A nanobody against a bacterial DNA repair methyltransferase

The surface this nanobody covers is made of helices and neighboring loops, with nonpolar side chains set among polar and charged ones. It belongs to a methylated-DNA--protein-cysteine methyltransferase from Gammaproteobacteria. None of these binders has been made or assayed, so all structures and binding effects are computed.

Target sequence: MTQEEKVQAILLVVASIPSGKVCTYGKIAEMASLKGHARLVGTVMKKLPSGSRIPWFRVINSQGKISFPENSEKYQQQKSLLEQEGIVFKGTKIDLKVAMWQV

Starting nanobody: EVQLVESGGGLVQAGGSLRLFCAASGFTFSKALMAWLRQAPGKRREWVATITAFGKPLYADSVKDRFTISRDNAKNTVSLQMNSLKPEDTAIYFCARQYIEFSEGYAESKSYWGQGTQVTVSS

In silico complex, binder last:
Amino acid sequence: MTQEEKVQAILLVVASIPSGKVCTYGKIAEMASLKGHARLVGTVMKKLPSGSRIPWFRVINSQGKISFPENSEKYQQQKSLLEQEGIVFKGTKIDLKVAMWQV
Amino acid sequence: EVQLVESGGGLVQAGGSLRLFCAASGFTFSKALMAWLRQAPGKRREWVATITAFGKPLYADSVKDRFTISRDNAKNTVSLQMNSLKPEDTAIYFCARQYIEFSEGYAESKSYWGQGTQVTVSS
């Protein structure tokens, strides 16, 4: 796969995450046929242009947490977007058994 | 020059089955992410199922376990096997090619879709 094909595959999987659900970096990589490339998913998310209509905020780490520092603007932005879709946080953690996109 | 032609729709009783087909041309099919969308009368078009270039299926919760999406890269076709059909599945079904379009400072998921095929499920 070319770099462009990898980016397309990752972003299309992310674009498919339903409202009110989340998915982890590793699972997105697996679904894009890039098993073991969770870091690439993170890189693609970081490089996504500001204002894009790809639901980047539905992507979280395997611990059920937002990957940005808790006191950062990006953390608060992502948390607010998830809460607007009905995601419940207990402290910094989302219960993946409830909120995980089941694919 | 992208062309997507859906077929296989029809009238079926609740609990019945239908298989939809989509013939695709005008792009590199084996590298494309393909989807089915549907639109019921008076409703917005909604996502039904997606299949990645590598054959990994994704389903909306409302059709999970009843519908099966598949692809045949040799024939450039996508299929949707619909089982245990319900009246609420009544809709025009569209085959779609999905891709990410990048603009200056912006990325967006886009779809091309065909004319659609009508599925009507009677009680």
């Amino acid at each position: 796969m070319t770099q462009e094909e990898k980016v397309q595959a990752i972003l299309l999987v992310v674009a498919s995450i339903p409202s009110g659900k989340v998915c982890t970096y590793g699972k997105i990589a697996e679904m894009a046929s890039l098993k073991g490339h969770a870091r690439l998913v993170g890189t693609v998310m970081k490089k996504l242009p500001s204002g894009s209509r790809i639901p980047w905020f539905r992507v979280i780490n395997s611990q059920g947490k937002i990957s940005f520092p808790e006191n950062s603007e990006k953390y608060q932005q992502q948390k607010s977007l998830l809460e607007q879709e009905g995601i419940v946080f207990k402290g910094t953690k989302i219960d993946l058994k409830v909120a995980m996109w089941q694919v | 020059e992208v062309q997507l032609v859906e077929s296989g729709g029809g009238l079926v009783q609740a609990g019945g089955s239908l298989r939809l087909f989509c013939a695709a041309s005008g792009f590199t099919f084996s590298k494309a992410l393909m989807a089915w969308l549907r639109q019921a009368p008076g409703k917005r078009r909604e996502w039904v199922a997606t299949i990645t270039a590598f054959g990994k299926p994704l389903y909306a919760d409302s059709v999970k376990d009843r519908f099966t999406i598949s692809r045949d890269n040799a024939k450039n076709t996508v299929s949707l096997q619909m089982n245990s059909l319900k009246p609420e599945d009544t809709a025009i079904y569209f085959c779609a090619r999905q891709y990410i379009e990048f603009s200056e400072g912006y990325a967006e998921s886009k779809s091309y879709w065909g004319q659609g095929t009508q599925v009507t499920v009677s009680s």

Residues are numbered sequentially along each chain, without an antibody numbering scheme. Every mutation is in the binder, and each mutant is compared with the parent, meaning the best design so far.

Tyr106Gly, in CDR3, is predicted to improve binding greatly. The tyrosine lies against target Gly51 and Ser52, whereas glycine only skims the loop from Pro49 to Ser52. Removing the ring may relieve crowding or let the backbone bend more comfortably. This mutant becomes the parent.

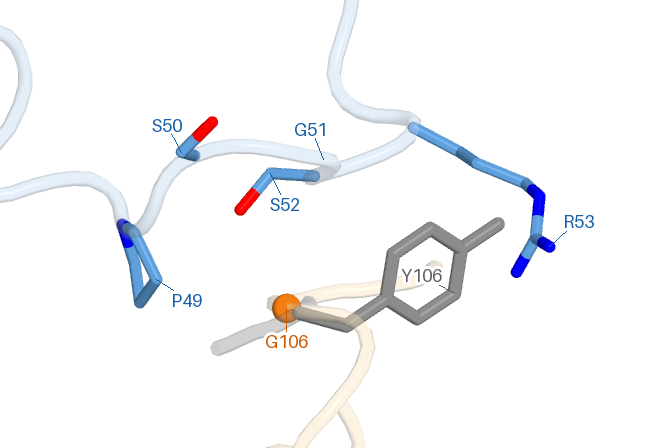
Tyr106Gly beside target Pro49 to Arg53, with the old side chain gray, the new residue orange and the target blue. Only one of the repeated predictions is pictured each time, with dashes for its possible hydrogen bonds; the text counts only contacts that most of the models share.

Ile100Val, also in CDR3, is computed to be unfavorable. Isoleucine rests on Gln8, Leu11 and Leu12 of a target helix, and its backbone hydrogen-bonds to Gln8. Valine, one carbon shorter, keeps the bond and both leucines but loses the packing against Gln8, which probably accounts for the cost.

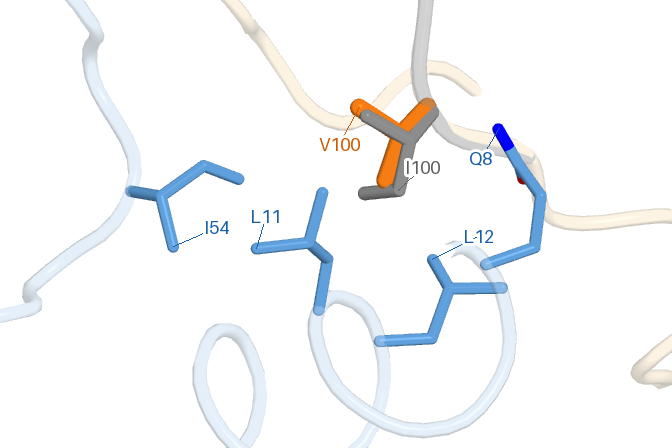
Ile100Val with target Gln8, Leu11, Leu12 and Ile54.

In CDR2, Lys56Ile is predicted to impair binding severely. Lysine lies against target Met31, while the mutant has no reliable bound structure. A rigid, branched, nonpolar side chain may fit poorly here, even beside a methionine.

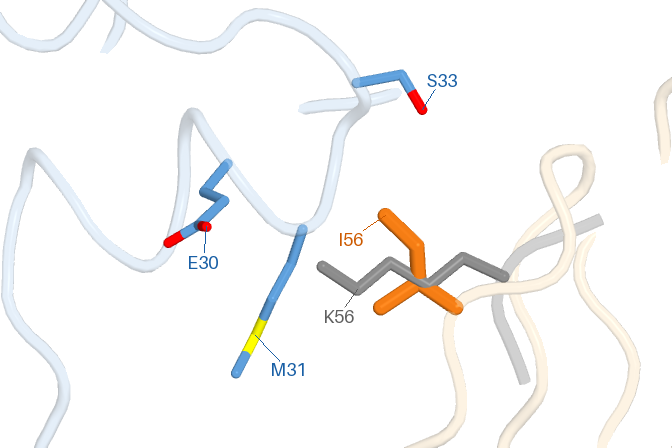
Lys56Ile with target Glu30, Met31 and Ser33.

Ala107Asp, in CDR3, is computed to be highly unfavorable. The alanine's backbone hydrogen-bonds to target Ser52 and to the backbone of Arg53. With aspartate, the nanobody sits differently and this residue holds no consistent contact. So close an approach may leave little room for a larger, charged group.

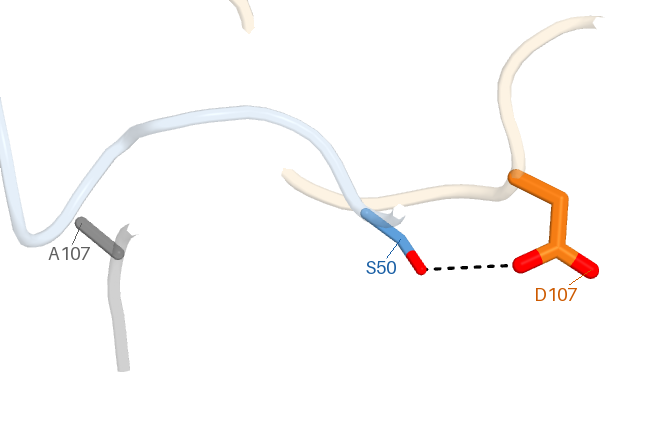
Ala107Asp near target Ser50, with the old binder superimposed on the new pose.

For Tyr99Met, in CDR3, the prediction is greatly impaired binding. Tyrosine only grazes target Gln8 and Leu12, yet the mutant cannot be placed with confidence. These contacts do not explain the loss, though the ring might support the shape of CDR3.

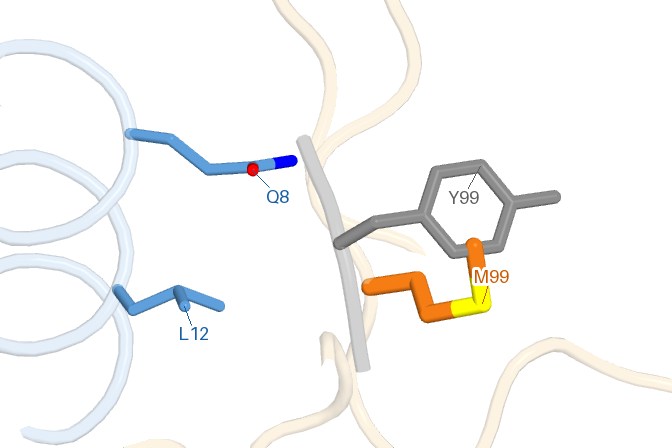
Tyr99Met with target Gln8 and Leu12.

Ala107Asn is computed to be strongly unfavorable. Where alanine allows backbone bonds to target Ser52 and Arg53, asparagine yields no dependable complex. Since asparagine is neutral, charge alone is unlikely to explain the aspartate result, and size is a plausible common cause.

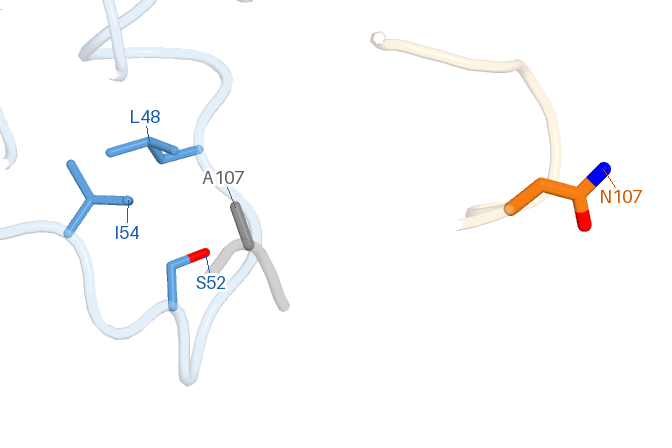
Ala107Asn superimposed on the parent's pose, with target Leu48, Ser52 and Ile54.

Glu108Arg, a charge reversal in CDR3, is predicted to impair binding sharply. Glutamate lies along target Arg53 and forms a salt bridge with it. The mutant's placement is uncertain, possibly because two positive side chains would now face each other.

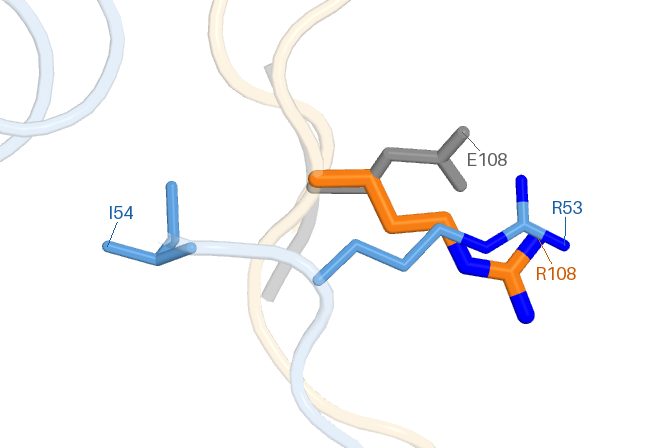
Glu108Arg with target Arg53 and Ile54.

The CDR3 mutation Phe102Ile is computed to be unfavorable. Phenylalanine presses against target Leu11, but isoleucine makes only glancing contact with Val7 and Leu11. The ring's reach and broad face seem better suited to this nonpolar patch.

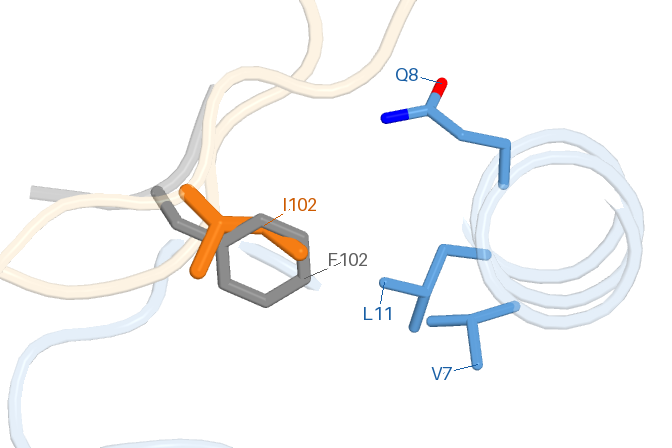
Phe102Ile with target Val7, Gln8 and Leu11.

Lys31Arg, in CDR1, leaves predicted binding about the same. Both long, positive side chains lie against target Glu5 and form a salt bridge with it, so the chemistry hardly changes. The parent keeps lysine.

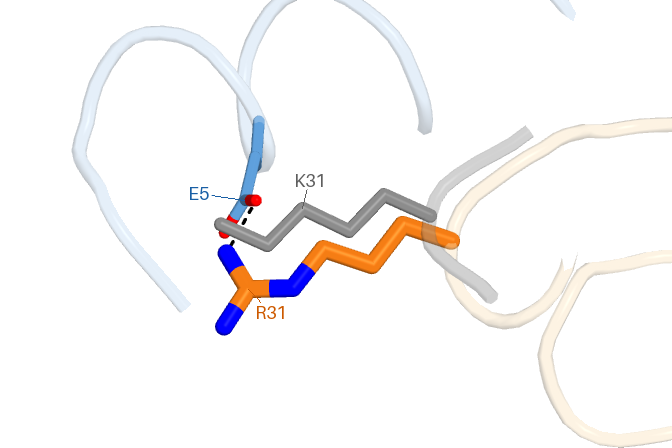
Lys31Arg with target Glu5.

Leu33Ala, also in CDR1, is computed to be highly favorable. Leucine sits against target Leu12, which alanine just reaches. Elsewhere, binder Leu58 gains packing against target Val13, and binder Lys64 gains a hydrogen bond to the backbone of target Val103, while binder Lys31 loses its packing against target Glu5. Less bulk may let the nanobody settle better across the surface. The new parent carries Gly106 and Ala33.

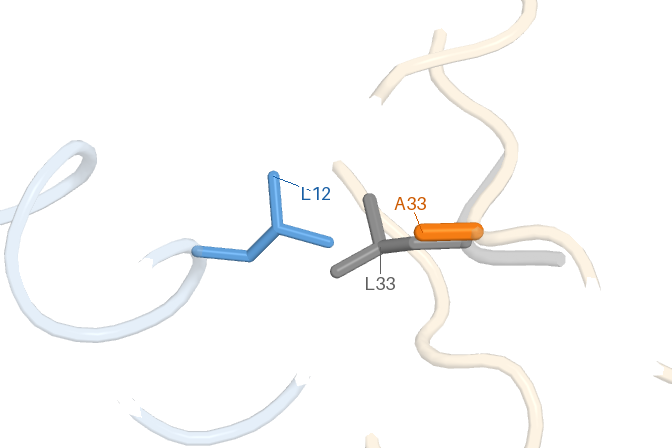
Leu33Ala with target Leu12.

Ile100Gln is predicted to impair binding greatly. Isoleucine covers target Gln8, Leu11 and Leu12, whereas glutamine gives no trustworthy bound arrangement. A polar amide is probably a poor partner for the two leucines. Taken with valine, this suggests that both size and nonpolar character count.

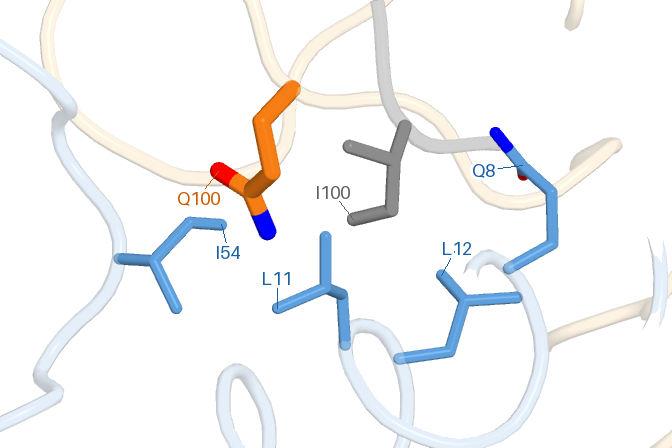
Ile100Gln superimposed on the parent's pose, with target Gln8, Leu11, Leu12 and Ile54.

With Phe102Leu, the computed effect is strongly unfavorable. In this parent the ring contacts both Val7 and Leu11 of the target. Leucine merely brushes Leu11, and the bond from binder Lys64 to target Val103 disappears. Neither aliphatic replacement appears to fill the space as the ring does.

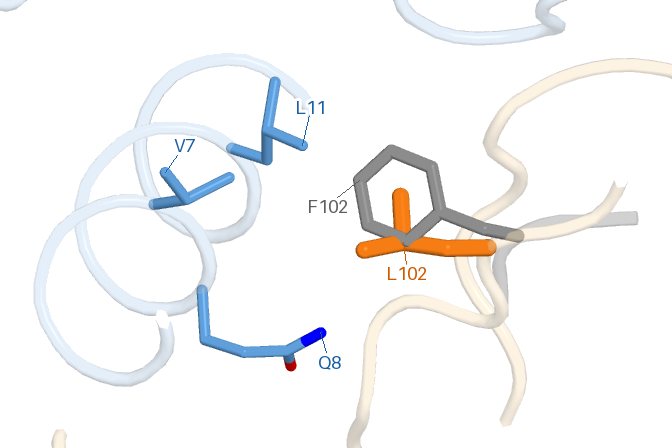
Phe102Leu with target Val7, Gln8 and Leu11.

Glu108Gln is computed to be roughly neutral. Glutamine still lies along target Arg53 but forms no salt bridge. Binder Leu58 also loses its packing against target Met31, and binder Lys64 its bond to target Val103. The salt bridge thus seems dispensable, and arginine's earlier penalty more likely reflects repulsion or bulk. Glutamate stays.

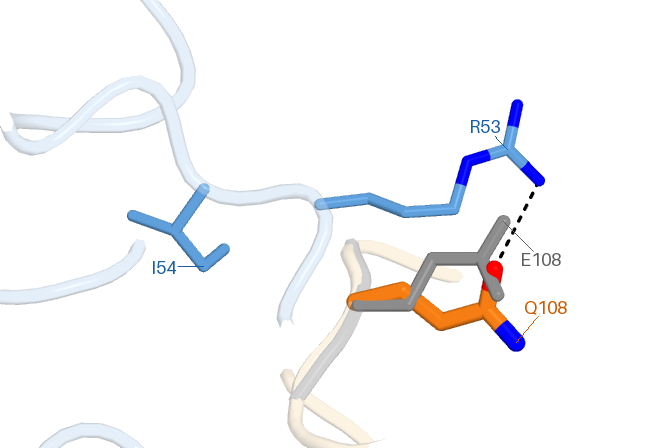
Glu108Gln with target Arg53 and Ile54.

Thr52Ser, in CDR2, makes little difference to predicted binding. Threonine has only marginal contact with target Met31, and serine has no lasting contact, so the missing methyl group probably contributes little. The parent is unchanged.

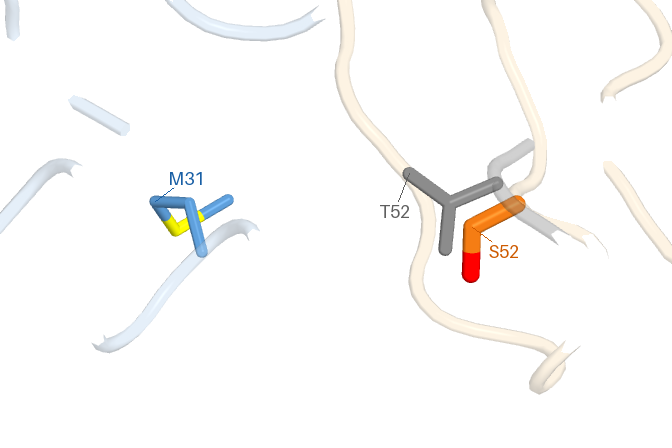
Thr52Ser with target Met31.

Ser109Leu, in CDR3, is predicted to improve binding. Serine scarcely reaches target Leu12, Ala15 and Ile54, whereas leucine packs against Ala15, although binder Lys56 loses its packing against target Met31. The larger nonpolar side chain probably fills space over the small alanine. Leu109 joins Gly106 and Ala33 in the parent.

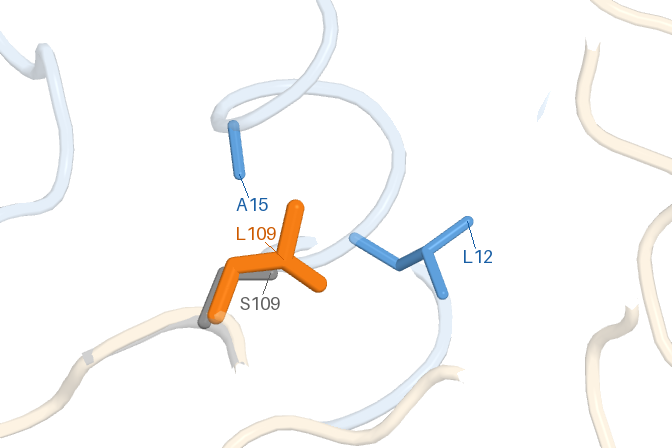
Ser109Leu with target Leu12 and Ala15.

Lys56Ser is computed to have little net effect. Lysine now only skirts target Glu30, Met31 and Ser33, while serine hydrogen-bonds to Ser33 and the backbone of Met31. Binder Thr50 and Gln98 gain packing against target Leu12 as binder Ile100 loses it, and binder Phe54 picks up target Glu5. These changes may offset one another, and the position seems to accept a small polar residue more readily than isoleucine. Lysine is retained.

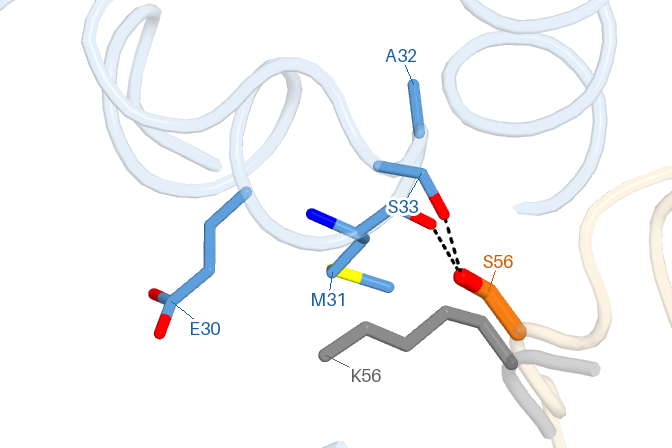
Lys56Ser with target Glu30 to Ser33.

Ala107Glu is predicted to impair binding severely. Like alanine, glutamate hydrogen-bonds to target Ser52 and the Arg53 backbone, and it adds packing against Pro49 and Ile54. Binder Lys56 regains target Met31, but binder Ile100 loses target Leu12, and binder Phe102 trades target Val7 for Gln8. Making room for glutamate may pull CDR3 out of its fit on the helix, consistent with the size limit suggested by aspartate and asparagine.

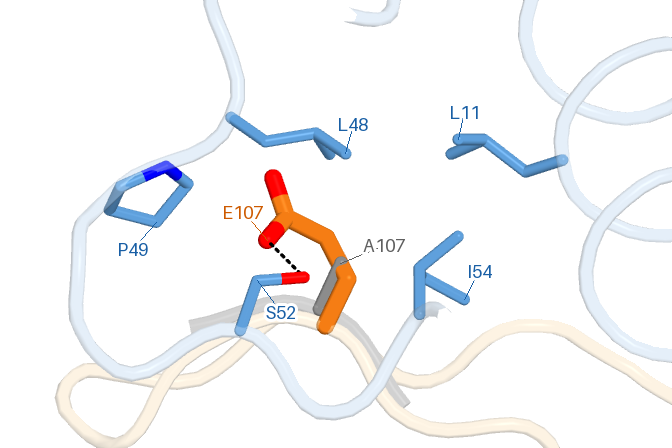
Ala107Glu with target Leu11, Leu48, Pro49, Ser52 and Ile54.

Gly105Glu, in CDR3, leaves computed binding essentially unchanged. Glycine lightly touches target Ser50, Gly51 and Ser52, and glutamate does the same with the latter two. Its side chain probably points toward solvent. The mutation is not kept.

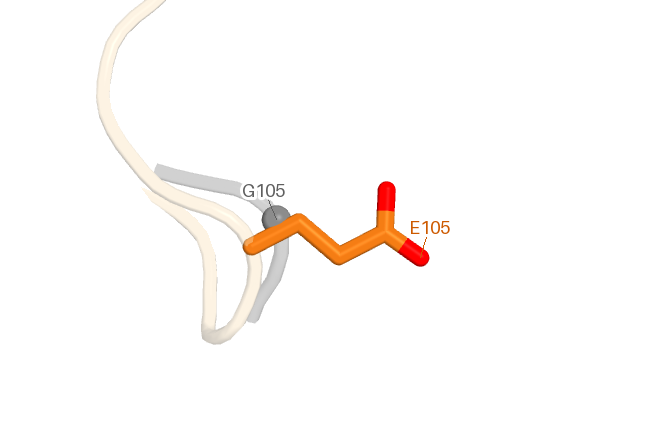
Gly105Glu, with no target residue near enough to draw.

The best design overall combines Leu33Ala, Tyr106Gly and Ser109Leu. It is predicted to bind far better than the starting nanobody, and its interface is modelled with confidence.

Final nanobody: EVQLVESGGGLVQAGGSLRLFCAASGFTFSKAAMAWLRQAPGKRREWVATITAFGKPLYADSVKDRFTISRDNAKNTVSLQMNSLKPEDTAIYFCARQYIEFSEGGAELKSYWGQGTQVTVSS

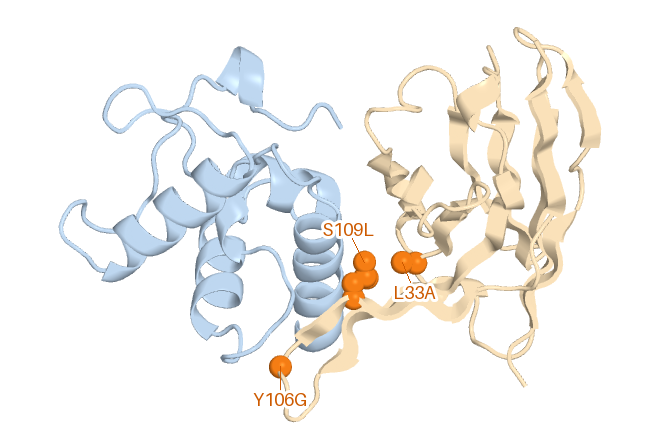
The final complex, with the target pale blue, the binder pale orange and the changed side chains as orange spheres.

The predictions favor a binder that lays well-fitted nonpolar side chains along the target helix: Ile100 over target Gln8, Leu11 and Leu12, aromatic Phe102 over Val7 and Leu11, and Leu109 over Ala15. Beside the target loop, they favor small residues, with binder Gly106 next to Ala107, whose backbone bonds to target Ser52 and Arg53. A small residue is also preferred at binder position 33, facing target Leu12.

The rest of the modelled interface includes positions that are not varied here. Binder Phe54 covers target Met1 and Ser33, and binder Leu58 meets target Val13, Met31 and Trp101. From the nanobody framework, Trp47 contacts target Ser16 and Trp101, and Lys64 bonds to the backbone of target Gln102 and Val103.

In the binder, the predictions argue against enlarging Ala107, shortening Ile100 or making it polar, and exchanging the rings at 99 and 102 for nonaromatic chains. They accept glutamate or glutamine at 108 but disfavor arginine, and accept lysine or serine at 56 but disfavor isoleucine.